User: The target is Holliday junction resolvase RecU.

Target sequence: MRKAYSRSHANRGSGLERMIDMTNQQYRNKGVADVRKVPPPVKIMGQQGNQVTGYTQKGEWVDYVGIHNGRTIIFDAKETRETTRFPLSNVSRHQYSLLESWHQKGARAFLLVYFTKRHEVYVLSFERLQEAWKGYVGDGRKSIPYTEFHLHCDQVESEKGYVLHYLKHVGVTK

Starting minibinder sequence: ESPLSGITEEEKRRLQRILDRLVEETLDELQAAFNAVPEDGENPEAEEMITIAVKRLEVLFDMQQEVDAA

A model of the two together, with the target as the first chain:
Amino acid sequence: MRKAYSRSHANRGSGLERMIDMTNQQYRNKGVADVRKVPPPVKIMGQQGNQVTGYTQKGEWVDYVGIHNGRTIIFDAKETRETTRFPLSNVSRHQYSLLESWHQKGARAFLLVYFTKRHEVYVLSFERLQEAWKGYVGDGRKSIPYTEFHLHCDQVESEKGYVLHYLKHVGVTK
Amino acid sequence: ESPLSGITEEEKRRLQRILDRLVEETLDELQAAFNAVPEDGENPEAEEMITIAVKRLEVLFDMQQEVDAA
């Protein structure tokens, strides 16, 4: 039927991304925010007319950029099947540096972290990521414990008709 | 340990197909409910259906991961 493409199990994590995309459309429709998915960079290997061939360079940037109440937001969505921790190896050094740079320039930077076996999504603020990153690049821990998310981060849920109402927890500054 | 350990490859593929279909149906329902929410208004019944569909997807995604790992 339909499906030869959509049946790729390589896209199973895309269910979360599809829910974020729907939420972002809801934010645009209600005039709350304009958040767009950024396509991954593509390394071009060939071109024939209007068709190109190449491959994506995933992990070199973030998935989402937008504006909420006059403030730039920038974030990536991350998943883990682990139940006790979020491994920091899930964040590339290039992604961290981008989030840091934009945070320092006034953007609201964060991660959405999905603990898939727990069915829980959290906002990990850049400030908390930065604190953990100091240990990661030094001699400290290579992950953030789940208890840090559970006790100190906000859990994202479907709320007020939004599919994943994450902007509730990102903060409104003004 | 997984309650699905010991299933055959054919049973695994059958479960994967069933879960893929349920996920696709739930995503279609979610899209329909989302489309019923006006751009500049509210539709409380559609908004409730969105919440229900999201909860169902969370369960289905976990089941897919369990089957895939079996």

All structures and outcomes here are computed predictions, untested by experiment.

Tell me if E47→L in the binder is predicted to compromise binding.

Reply: Yes, predicted binding is compromised. E47, in the binder's second helix, rests against target G161, whereas the leucine variant cannot be placed reliably on the target. A polar side chain may suit this target loop better. The starting design remains the baseline.

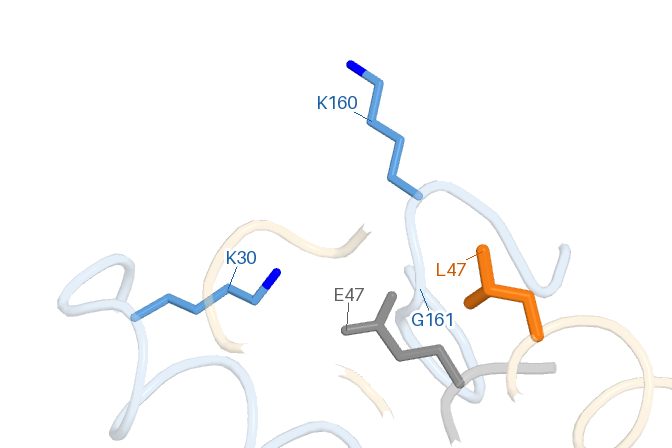
E47→L beside target K30, K160 and G161, with the old side chain gray, the new one orange and target residues blue. Here and below, any dashes link polar atoms that lie close in one sampled model; the description keeps to bonds found in a majority of the models.

User: Is V59→G expected to increase affinity for the target?

Reply: No; a decrease is expected. Binder V59 only grazes target H119, yet the variant has no dependable pose. Glycine's flexibility may destabilize the second helix, which carries much of the interface. Valine stays.

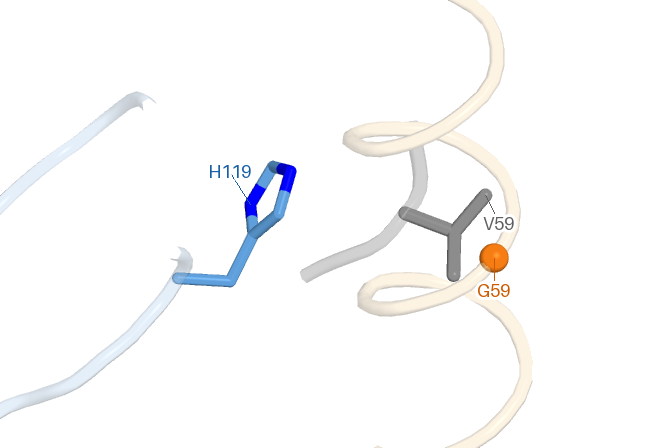
V59→G near target H119.

User: Is predicted binding diminished in the V54→S variant?

Reply: Yes, the prediction has it diminished. V54, in the binder's second helix, nestles against target M19, S158 and V163; with serine, the binding mode becomes uncertain. A small polar group is probably a poor partner for the methionine and valine, and the mutation is dropped.

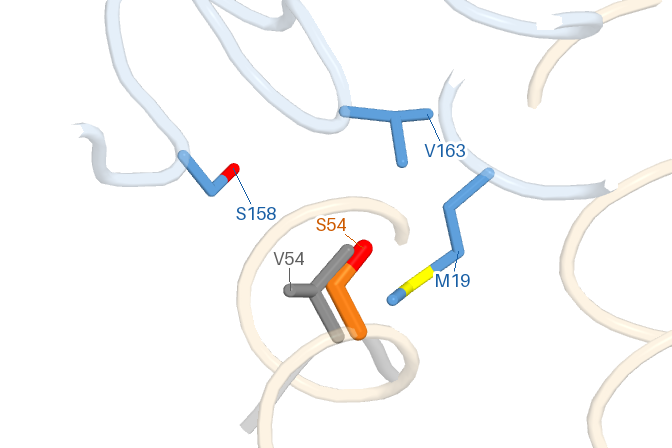
V54→S, laid onto the baseline pose, with target M19, S158 and V163.

User: Should E24→Q be considered a downgrade from the baseline?

Reply: No, a predicted upgrade. E24, in the binder's first helix, forms a salt bridge with target R2, while the neutral glutamine has no lasting partner. Elsewhere, binder E47 gains contact with target K160. These contacts do not clearly explain why giving up a salt bridge helps. E24→Q joins the baseline.

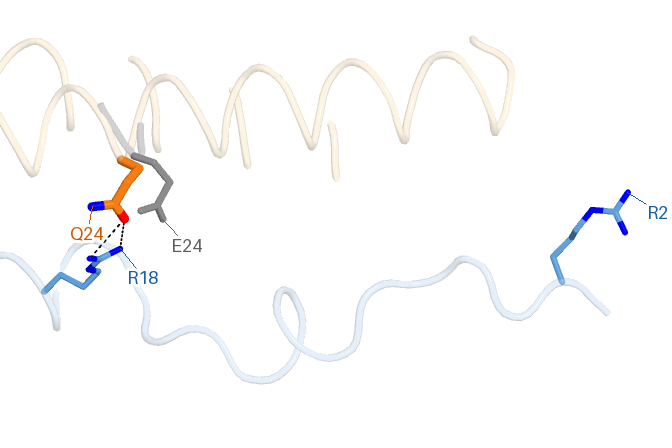
E24→Q with target R2 and R18.

User: Sort F61→Q into one of three bins: stronger binder, weaker binder, or no change.

Reply: Weaker binder, as modelled. The ring of binder F61, in the second helix, lies against target G15 and M19, and the glutamine variant finds no convincing placement. Glycine leaves room on a helix surface that a flat, nonpolar ring probably covers better than an amide can. F61 is retained.

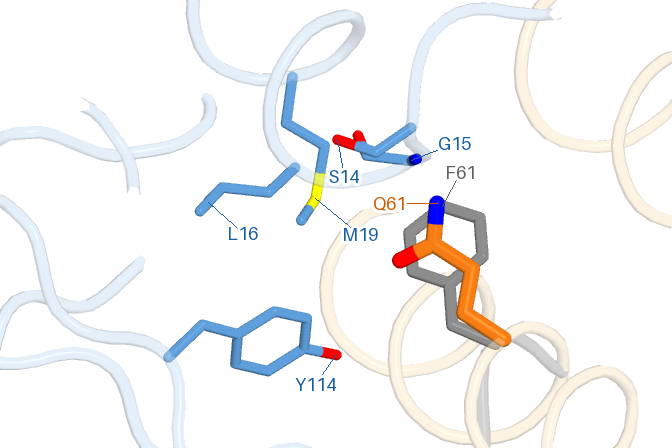
F61→Q, laid onto the baseline pose, with target G15, L16, M19 and Y114.

User: Tell me if D20→P compromises binding.

Reply: Yes, it is predicted to. Binder D20 forms a salt bridge with target R12, and the proline variant has no trustworthy pose. Proline both removes the charge and tends to break helices, so either the lost pairing or a distorted first helix could be responsible. The baseline stands.

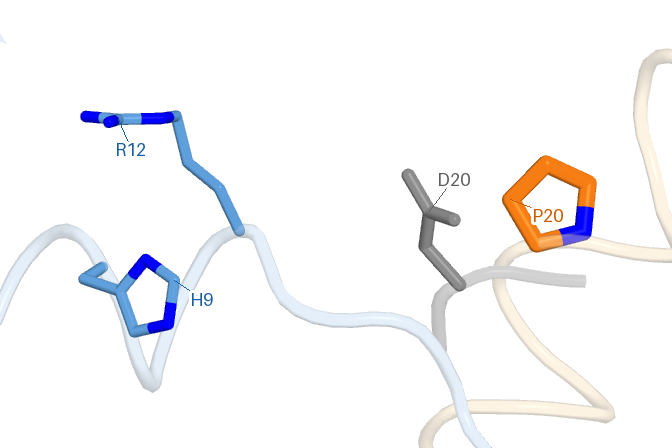
D20→P near target H9 and R12.

User: Is V54→N expected to increase affinity?

Reply: No; a decrease is expected. In this baseline, binder V54 touches target S158 and V163, while asparagine leaves the complex poorly defined. As with serine, a polar group seems ill suited to a largely hydrophobic spot. Valine is kept.

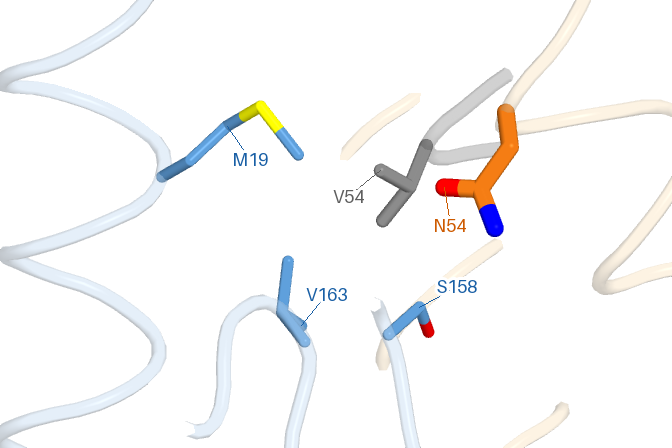
V54→N with target M19, S158 and V163.

User: Is binding diminished in the E66→Y variant?

Reply: Yes, computed binding is diminished. E66, near the end of the binder's second helix, makes a salt bridge with target R81. The variant's contacts are too uncertain to read, but a bulky, neutral tyrosine presumably cannot replace that charge pairing. Glutamate stays.

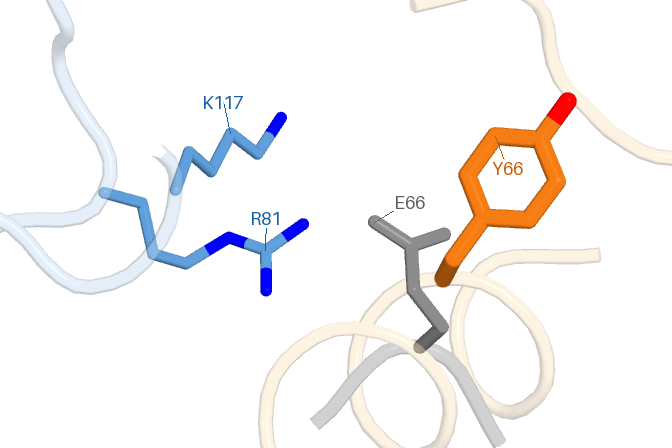
E66→Y beside target R81 and K117.

User: Should the F34→V variant count as a downgrade from the baseline?

Reply: No, it is a large predicted upgrade. At this position in the binder's first helix, both phenylalanine and valine pack against target Q26, so the contacts alone do not explain the gain. The smaller side chain may let the helix settle more comfortably against the target. The baseline now carries E24→Q + F34→V.

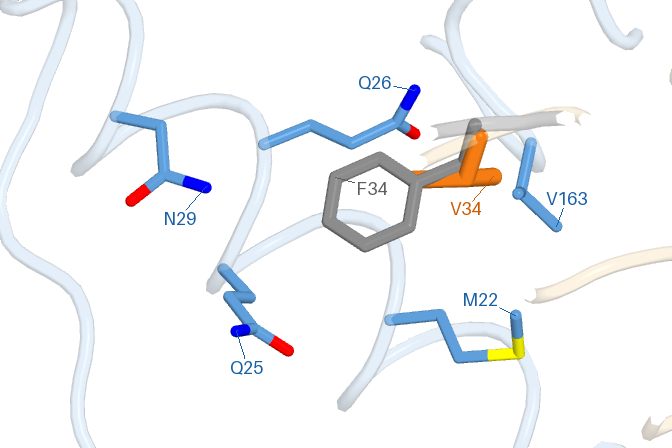
F34→V among target M22, Q25, Q26, N29 and V163.

User: Which bin does Q64→N fall into: stronger, weaker or no change?

Reply: Essentially no change in predicted binding. Q64, in the binder's second helix, only brushes target R12, and the shorter asparagine makes no consistent contact. There seems to be little to lose here, and the mutation is not carried forward.

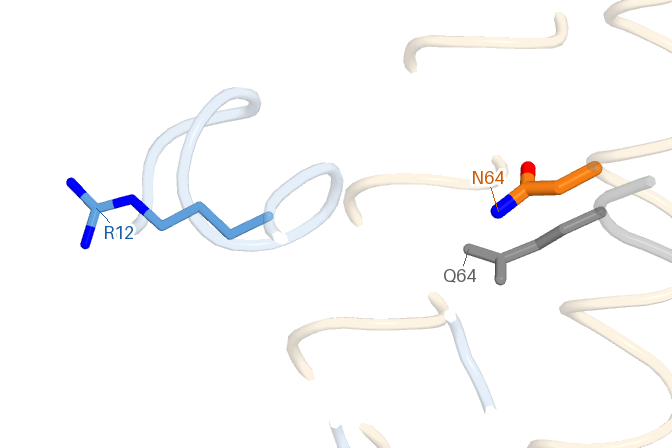
Q64→N near target R12.

User: Tell me if E47→I compromises binding.

Reply: Yes, modelled binding is compromised. Binder E47 lies against target K160 and G161, while isoleucine keeps only G161. Together with the leucine round, this suggests that the loop favors a long acidic side chain over a branched hydrophobic one, perhaps because of the nearby lysine. E47 remains.

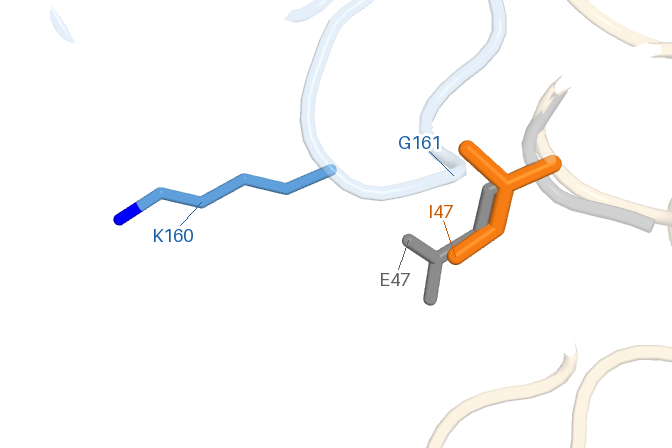
E47→I with target K160 and G161.

User: Is Q65→M expected to increase affinity?

Reply: No; a decrease is expected. Q65, late in the binder's second helix, hydrogen bonds to target E79 and T116 and packs against R81 and T116. Methionine preserves the packing but loses the hydrogen bonds, which points to the amide as the valuable part. Glutamine is kept.

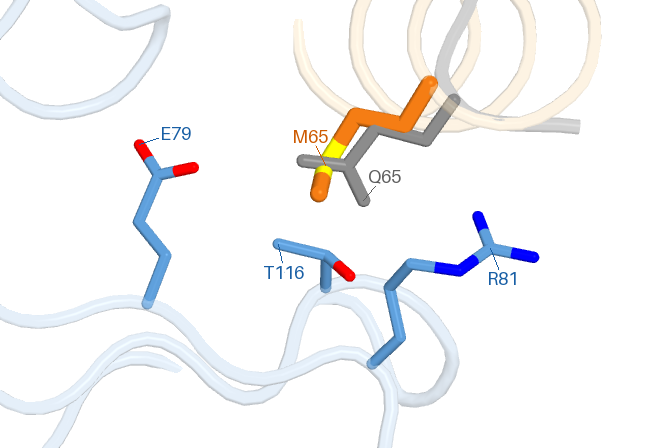
Q65→M with target E79, R81 and T116.

User: Is binding diminished with T51→L?

Reply: Yes, it is predicted to be diminished. T51, in the binder's second helix, hydrogen bonds to target S158; leucine has no hydroxyl and only skims that serine. Binder V54 gains contact with target S158, but binder E47 loses target K160. The new packing apparently does not offset the losses, so threonine stays.

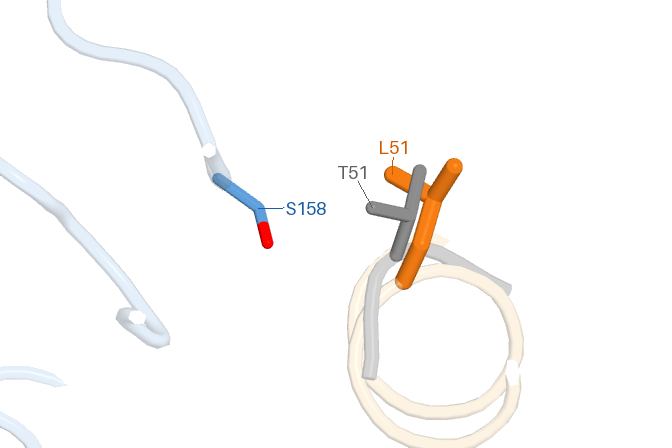
T51→L beside target S158.

User: Should V37→L be considered a downgrade from the baseline?

Reply: No, the prediction is essentially a lateral move. V37, in the loop between the binder's helices, has only glancing contact with target K30, while leucine rests on target G161. The new contact brings no evident benefit, and the baseline is unchanged.

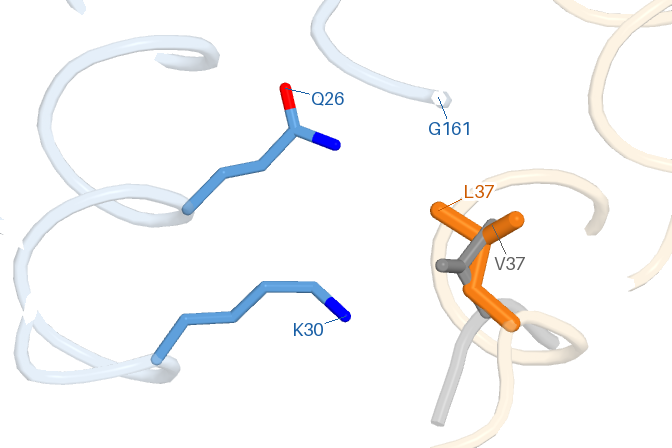
V37→L near target Q26, K30 and G161.

User: Sort D62→N: stronger binder, weaker binder, or no change.

Reply: Weaker binder, by prediction. D62, in the binder's second helix, both touches target H119 and hydrogen bonds to it. Asparagine sits against target H119 and K117 without that bond. Since the two side chains are similar in size, the carboxylate is probably the better partner for the histidine. D62 is retained.

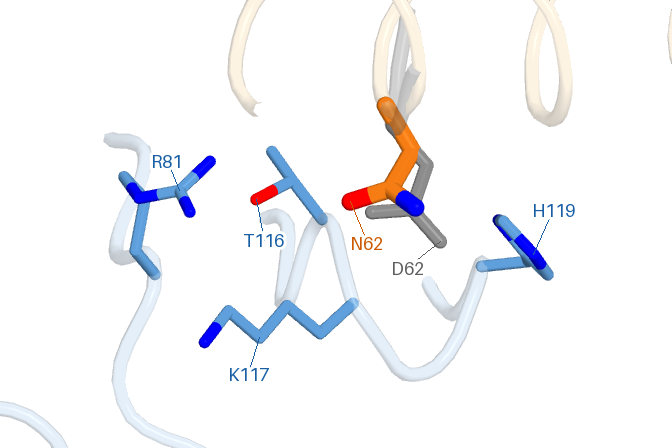
D62→N with target R81, T116, K117 and H119.

User: Tell me if V54→I compromises binding.

Reply: Yes, predicted binding is severely compromised. Isoleucine contacts target V163 just as valine does, but binder E47 loses target K160, and binder Q65 loses its hydrogen bond to target E79. The extra carbon may shift the second helix enough to disturb both ends. With serine and asparagine also faring worse, this site appears to need something both small and nonpolar. Valine stays.

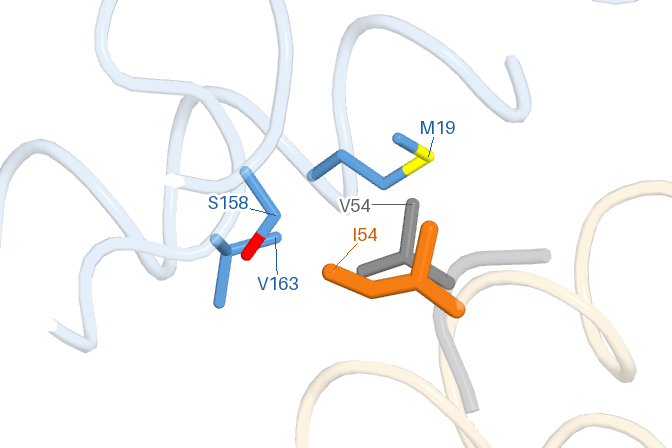
V54→I with target M19, S158 and V163.

User: Is Q65→N expected to increase affinity?

Reply: No; a decrease is expected. Asparagine keeps contact with target R81 but loses the packing against T116 and the hydrogen bonds to E79 and T116. Methionine offers length without an amide, and asparagine an amide without length, so binder position 65 seems to need both. The baseline keeps glutamine.

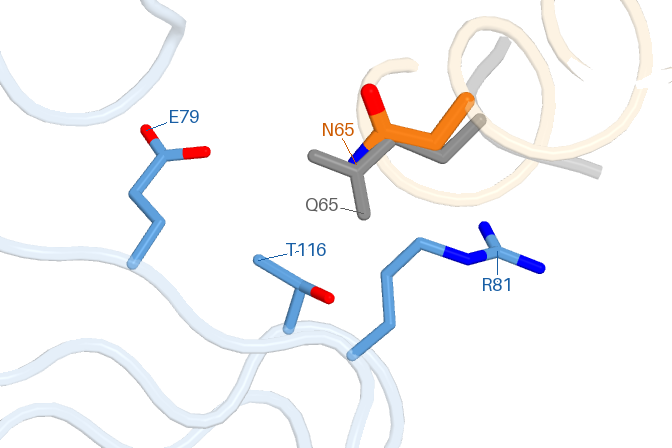
Q65→N with target E79, R81 and T116.

User: Is binding diminished in the L27→F variant?

Reply: No; predicted binding is enhanced. L27, in the binder's first helix, scarcely reaches target R18 and M22, whereas phenylalanine packs against R18, M19 and M22. Binder F61 also gains contact with target Y114. The larger ring probably fills space that leucine leaves open, and flexible methionines tend to fit well around aromatic rings. L27→F joins the baseline.

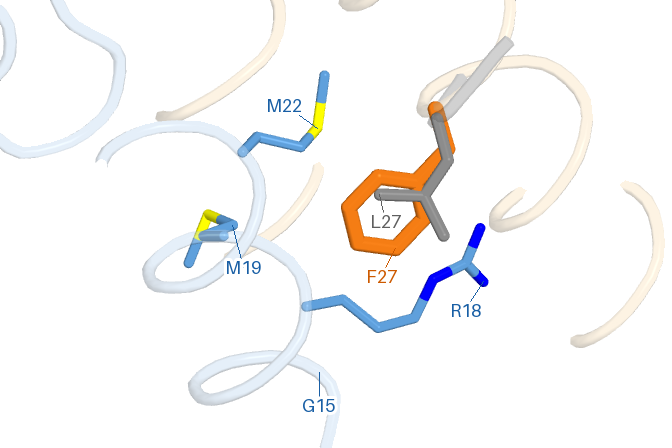
L27→F among target G15, R18, M19 and M22.

User: Which design comes out best overall?

Reply: The one carrying E24→Q + L27→F + F34→V. It is predicted to bind far better than the starting design, and its interface is modelled with confidence.

Final sequence: ESPLSGITEEEKRRLQRILDRLVQETFDELQAAVNAVPEDGENPEAEEMITIAVKRLEVLFDMQQEVDAA

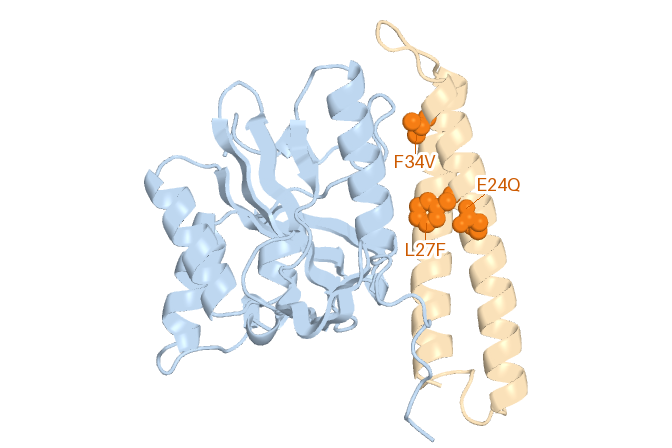
The final complex, with the target pale blue, the binder pale orange and the side chains from E24→Q + L27→F + F34→V as orange spheres.

User: What does this target want from a binder?

Reply: The predictions favor two helices that cover target M19, M22 and V163 with nonpolar side chains. Binder F27, L30, I50, V54, L57 and F61 form this core, although L30, I50 and L57 are not varied here. The preferred size depends on the position: aromatic rings at 27 and 61, valine rather than phenylalanine at 34, and valine at 54, where polar replacements and even slightly more bulk are disfavored.

Around that core, the predictions favor specific polar partners. Binder E47 lies along target K160 and G161, D62 hydrogen bonds to target H119, Q65 reaches target E79, R81 and T116 with its amide, and E66 pairs with target R81 and K117. Threonine is preferred to leucine at binder position 51, near target S158, and glutamine to glutamate at binder position 24, for reasons that remain unclear.

Binder positions 37 and 64 tolerate the conservative mutations tried, without gain. The predictions argue against putting glycine or proline within the helices, trading the polar partners for hydrophobic side chains, neutralizing binder D62 or shortening binder Q65.